Researcher: The binder covers a mostly helical surface of Coiled-coil domain containing 88C, from Deuterostomia, where a hydrophobic patch lies among charged and polar side chains.

Target sequence: MDVTVSELMELFLQSPLVTWGSVKTFGSFGSSNQDNLSLYMDLVDGILLNQIMLQIDPRPTNQRINRHVNNDVNLRIQNLTILLRSIKTYYQEVLQQLIVMNLPNVLMIGKDPLSGKSMEEMKKALLLLLGCAVQCERKEEFIERIKQLDIETQAGIVAHIQEVEILRCCQ

Starting binder sequence: NDEIDELLKSLKQIVRIVLLETGGDGRAEAAEEFNTTFKQFLKAAKKDGGGKELIQLAIDFFFAFFFALDYLDREEREKEREEQ

How do the two fit together?

Modeller: The binder has 84 residues, so any higher residue number belongs to the target. Its third helix lies across target V134, I143, I151, V158 and I161, while its second meets target Q162. All structures and binding changes here are computed, not measured. Each trial starts from the running best and is compared with it.

Researcher: Binder F62, in the third helix, packs against target V158, I161 and Q162, while L69 and R77 make no steady contact. If I introduce F62L, L69F and R77K, does predicted binding go down?

Modeller: Yes, it drops sharply, and the model cannot place the binder with confidence. Leucine may cover that patch less well than a ring, but the three substitutions cannot be separated.

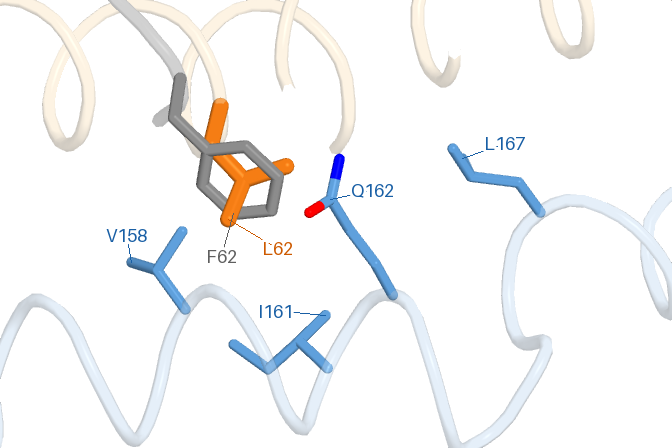
F62L beside target V158, I161, Q162 and L167, with the old side chain gray, the new one orange and target residues blue. In every panel, a dashed line is a polar contact in that particular model; the text goes by what most predictions agree on, which may be fewer bonds.

Researcher: Binder D60 forms a salt bridge with target K147, D70 bridges and packs against K139, and second-helix E32 has no regular partner. Is the E32D, D60E, D70E variant better, worse or a tie?

Modeller: Far worse, by prediction. Both bridges survive and binder D73 gains one to R168, but position 70 loses its packing, as do F66 on I143, F67 on E140 and I59 on A155. The longer acids may nudge the helix out of place.

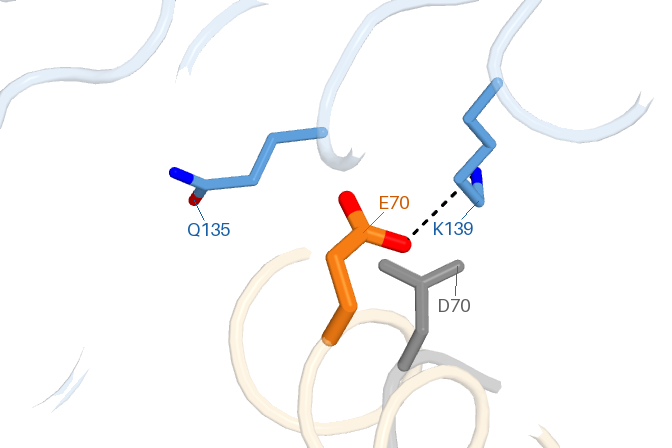
D70E near target Q135 and K139.

Researcher: Binder N35, in the second helix, packs against target Q162 and hydrogen-bonds to it. Can I make E32D, N35L and L69W without losing predicted binding?

Modeller: No, it likely drops a long way. D32 gains a bridge to R168 and W69 packs on L167, but L35 keeps only its packing on Q162. Losing asparagine's hydrogen bond may outweigh those additions.

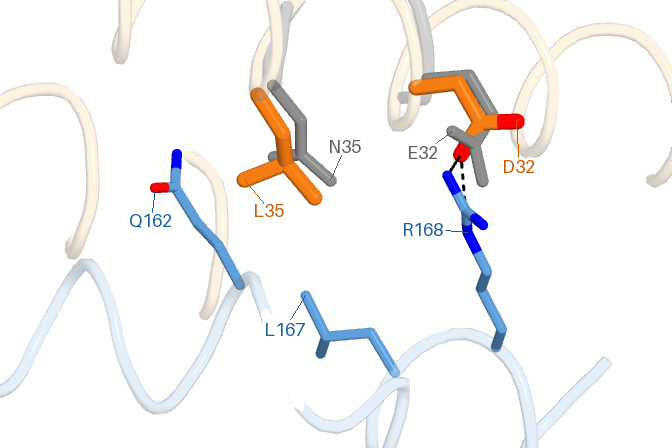
N35L and E32D with target Q162, L167 and R168.

Researcher: In the third helix, binder F66 rests on target V134 and I143, and F67 on E140 and I143. With F66Y, F67L and L69Y, does predicted binding fall?

Modeller: No, it rises, and this becomes the running best. Y66 keeps its packing, adds I161 and hydrogen-bonds to the backbone of V134. L67 adds K139 to its contacts, while Y69 finds no steady partner. Tyrosine plausibly helps by pairing a hydrophobic ring with a hydroxyl, though the credit belongs to the set.

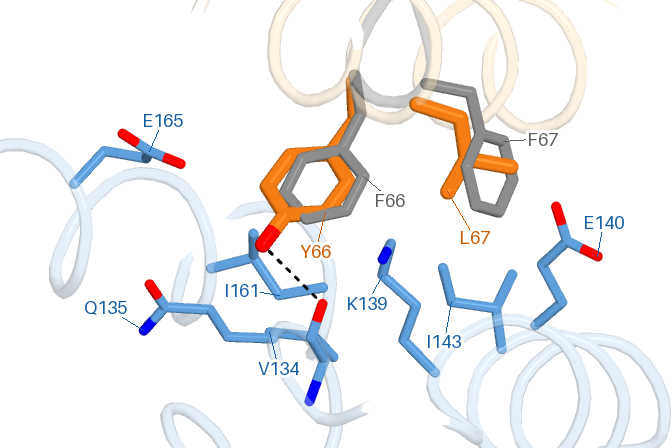
F66Y and F67L among target V134, K139, E140, I143 and I161.

Researcher: Along that helix, binder I59 touches target I151, Q154, A155 and V158. F63 touches I143, I146, K147, V158 and I161, beside F62 on its own patch. How would you tag I59Y, F62Y and F63Y together?

Modeller: Predicted far worse, with no reliable bound structure. These largely hydrophobic sites may lack room for extra bulk or partners for buried hydroxyls.

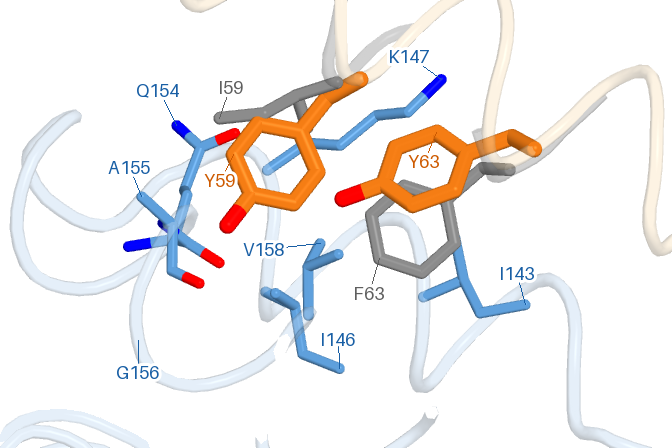
F63Y and I59Y, overlaid on the earlier pose, near target I143, I146, K147, A155 and V158.

Researcher: Is predicted binding safe with F62Y and F63Y on that same patch, plus D60E at the bridge to target K147?

Modeller: No, it should fall steeply, and the placement is again uncertain. The loss does not require I59Y, which casts suspicion on the shared tyrosines, although D60E may contribute.

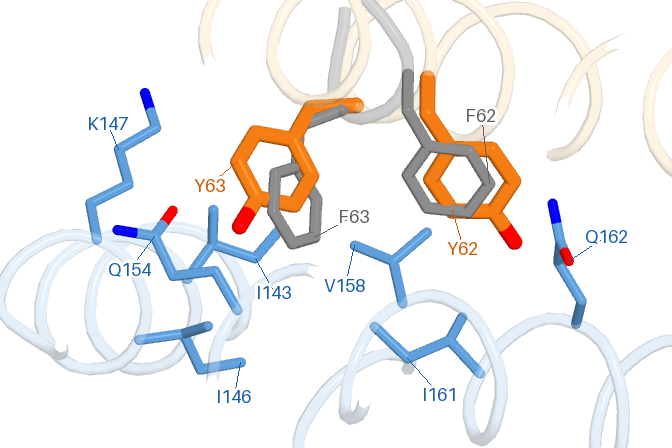
F63Y and F62Y near target I143, K147, V158, I161 and Q162.

Researcher: Binder K39, in the second helix, packs on target Q162, while G26 and Y71 have no lasting contact. Do G26R, K39R and Y71D lower predicted binding?

Modeller: No, it goes up, and all three enter the running best. R39 adds a hydrogen bond to Q162. D71 bridges K139 despite the like charge of nearby E140, and R26 stays free. Elsewhere, binder K12 bridges E140, D70 bridges R168, and R77 bonds to the backbone of L95. This wider polar network probably explains the gain.

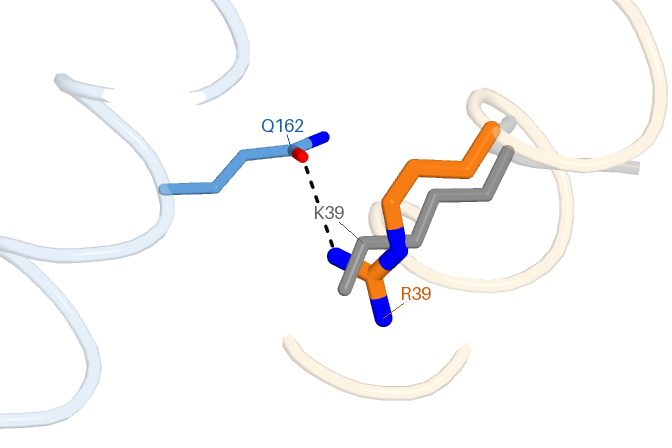
K39R beside target Q162.

Researcher: Binder Y66 bonds to the backbone of target V134 and packs on V134, I143, I161 and E165. Further along, R77 bonds to L95 and R81 rests on Q96. Better, worse or tie for Y66E, R77L and R81Y?

Modeller: Much worse in the model. E66 bridges R168 but gives up the ring's contacts and sits near the negative E165. L77 and Y81 lose their partners, and links to E140, Q154 and Q162 disappear. One salt bridge seems poor compensation.

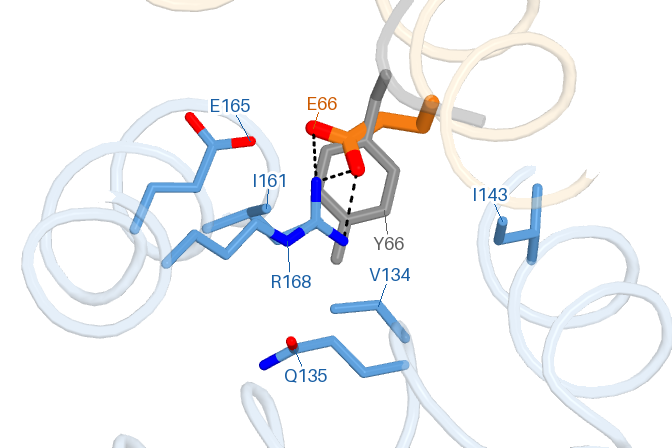
Y66E near target V134, I143, I161, E165 and R168.

Researcher: Binder R39 bonds to target Q162, and F62 and F63 share V158 and I161. Can I use R39T, F62T and F63V and keep predicted binding?

Modeller: No, expect a large drop, with no dependable pose. Short, branched side chains probably leave gaps where the rings sat, and threonine lacks arginine's reach.

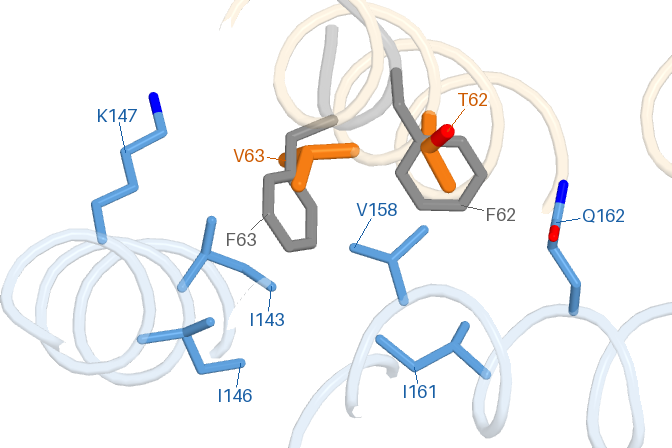
F63V and F62T near target I143, I146, V158, I161 and Q162.

Researcher: Binder K46, in the second helix, bridges target E152. L67 packs on K139, E140 and I143, and R81 on Q96. If I introduce K46D, L67F and R81L, does predicted binding go down?

Modeller: Yes, it drops. F67 and L81 keep the same partners, but D46 loses its bridge, as expected for an acid facing an acid. Binder K12 also loses E140, and F63 loses I146. The charge reversal is a plausible cause, though the restored ring may share the blame.

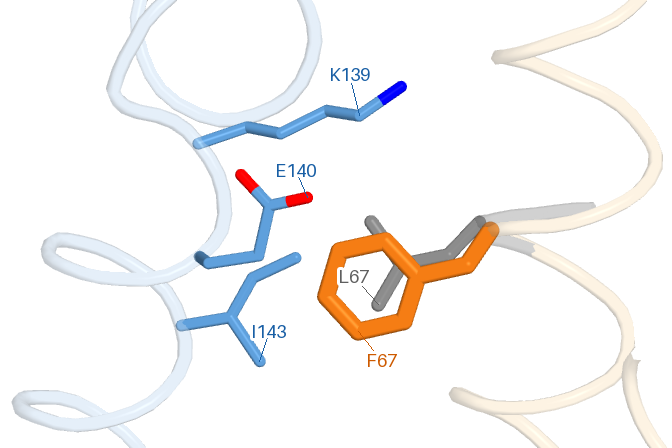
L67F against target K139, E140 and I143.

Researcher: Binder F63 sits amid target I143, I146, K147, V158 and I161, R77 bonds to L95, and E32 is free. Which tag fits E32W, F63H and R77Y?

Modeller: Far worse, computationally, and the binder has no convincing placement. Histidine keeps a ring but is smaller and more polar, probably a poor match for those isoleucines.

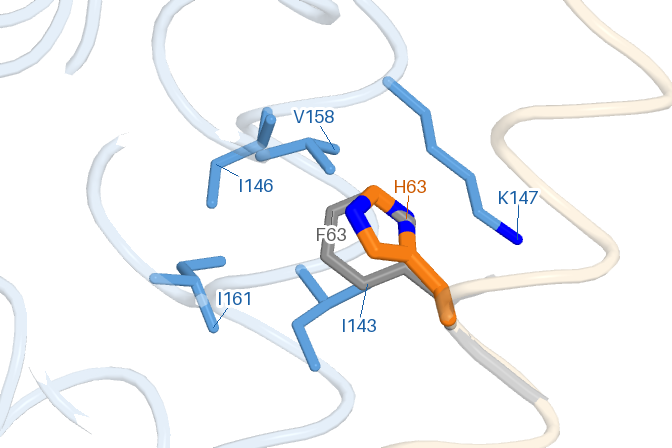
F63H, overlaid on the earlier pose, among target I143, I146, K147, V158 and I161.

Researcher: Binder Y66 packs and bonds at target V134, and D71 bridges K139. Can I make E32D, Y66N and D71E without a predicted loss?

Modeller: No, binding likely falls sharply. N66 only grazes E165, and neither E71 nor D32 has a steady partner. Binder K12 and N35 lose contacts too. Asparagine can hydrogen-bond, but apparently cannot replace tyrosine's reach and surface.

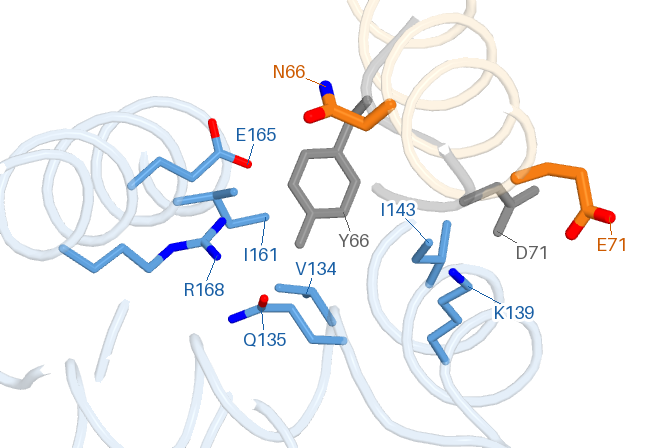
Y66N and D71E near target V134, K139, I143, I161 and E165.

Researcher: Binder R74 bonds to the backbone of target Q135, close to the like-charged K139. F62 covers V158, I161 and Q162, and E32 is unpaired. Do E32L, F62D and R74E reduce predicted binding?

Modeller: Yes, greatly, and the model finds no trustworthy complex. Burying aspartate against hydrophobic residues is probably costly, whatever relief E74 might offer near K139.

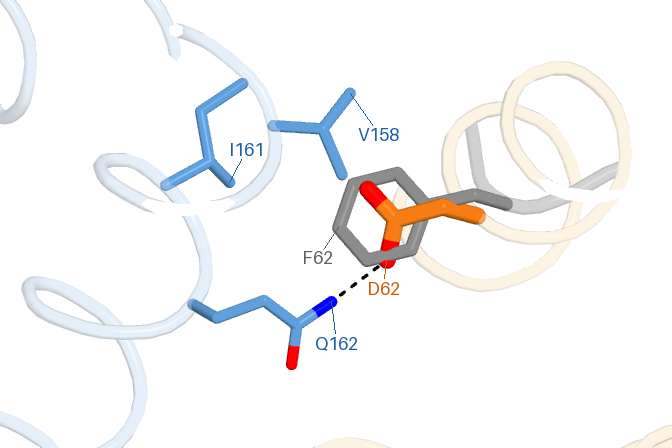
F62D beside target V158, I161 and Q162.

Researcher: Binder L42, in the second helix, brushes target A155, Y69 brushes R168, and D60 bridges K147. Better, worse or tie for L42A, D60A and Y69L?

Modeller: Far worse, the model predicts. All three positions lose contact, and binder Q56 and R77 lose their hydrogen bonds to Q154 and L95. The missing K147 bridge is a likely contributor, and A42 might also loosen the binder's own core.

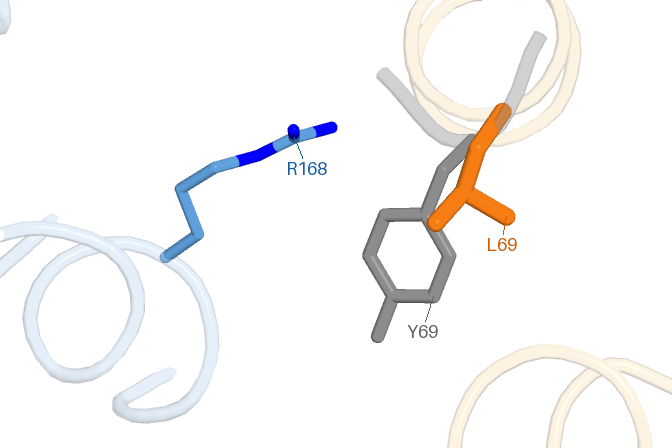
Y69L near target R168.

Researcher: With binder L42 skimming target A155, L67 on K139, E140 and I143, and E32 free, is predicted binding safe under E32D, L42M and L67M?

Modeller: Yes, it should hold about steady, so the running best stays. Both methionines keep the leucines' contacts, suggesting that a flexible hydrophobic chain suffices, and D32 grazes C169. Binder K12, R39 and I59 each lose an interaction, and the contacts do not explain why that costs so little.

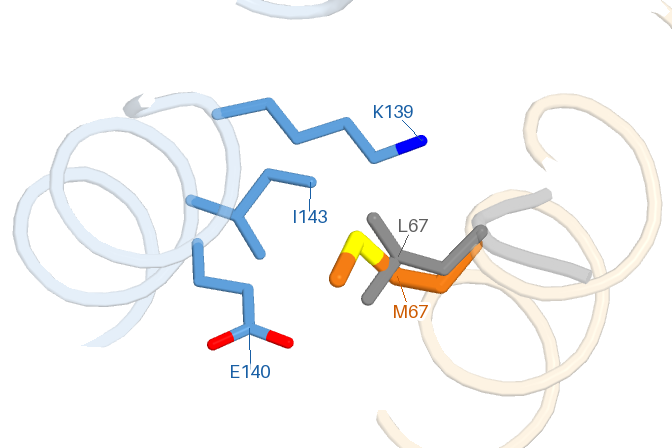
L67M against target K139, E140 and I143.

Researcher: Binder K12, in the first helix, bridges target E140, while F62 and Y66 flank I161. With K12H, F62I and Y66S, does predicted binding drop?

Modeller: Yes, steeply, leaving the binder's position unresolved. Removing two rings probably strips too much packing, and histidine, usually neutral, is a weak stand-in for lysine.

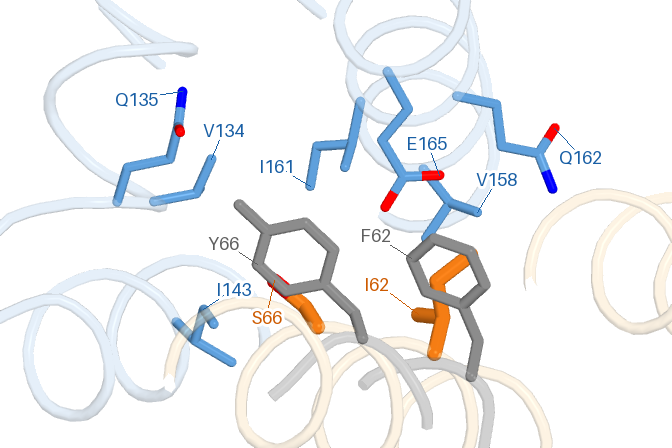
Y66S and F62I, overlaid on the earlier pose, near target V134, I143, V158, I161 and Q162.

Researcher: Binder I55 packs on target I151, D60 bridges K147, and F62 spans V158, I161 and Q162. How would you tag I55A, D60T and F62L?

Modeller: Worse, by prediction. A55 hardly reaches I151, T60 trades the bridge for a hydrogen bond, and L62 keeps only V158. Binder L42 gains packing on A155, but F38 loses V158 and N35 loses E165. Leucine at 62 can therefore support a pose in this setting, though the thinner contacts probably weaken it.

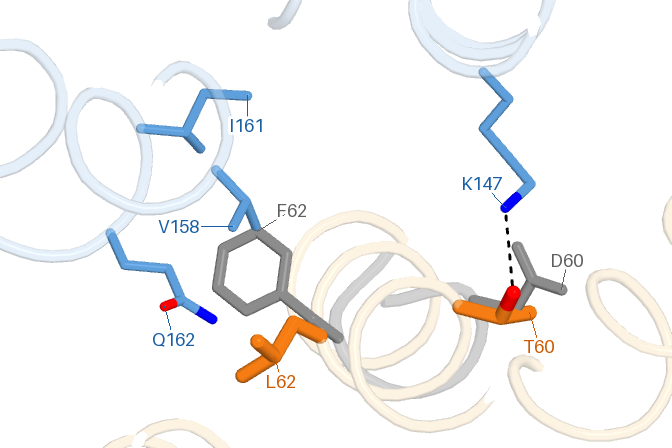
F62L and D60T with target K147, V158, I161 and Q162.

Researcher: Which design comes out best overall?

Modeller: The one carrying G26R, K39R, F66Y, F67L, L69Y and Y71D. It is predicted to bind far better than the start, with a confidently modelled interface.

Final binder sequence: NDEIDELLKSLKQIVRIVLLETGGDRRAEAAEEFNTTFRQFLKAAKKDGGGKELIQLAIDFFFAFYLAYDDLDREEREKEREEQ

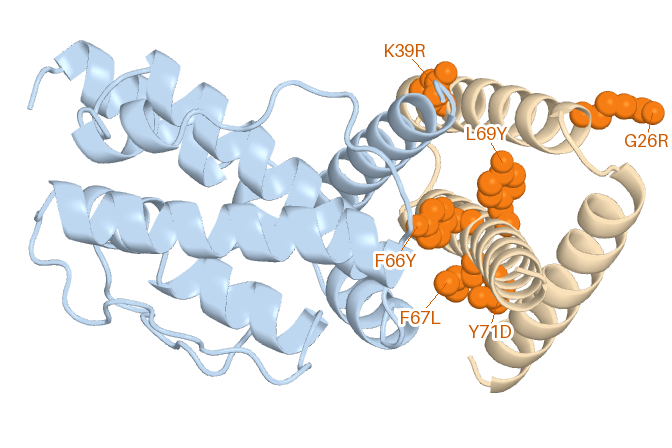
The whole final complex, with the target pale blue, the binder pale orange and side chains that differ from the start as orange spheres.

Researcher: What does this target want from a binder?

Modeller: The predictions favor a hydrophobic center on the third helix, with phenylalanines at binder 62 and 63 over target I143, V158 and I161, and isoleucines at 55 and 59 by I151. They favor tyrosine at 66, packing while bonding to the V134 backbone, and leucine or methionine at 67.

Around that center, they favor matched polar partners: binder D60 for target K147, D70 and D71 for K139, K46 for E152, and N35 and R39 for Q162. Substitutions always came in groups, so each preference is an inference. The predictions argue against shrinking the central rings, adding polarity at 62 or 63, placing acids opposite acids, and giving up close packing for an extra salt bridge.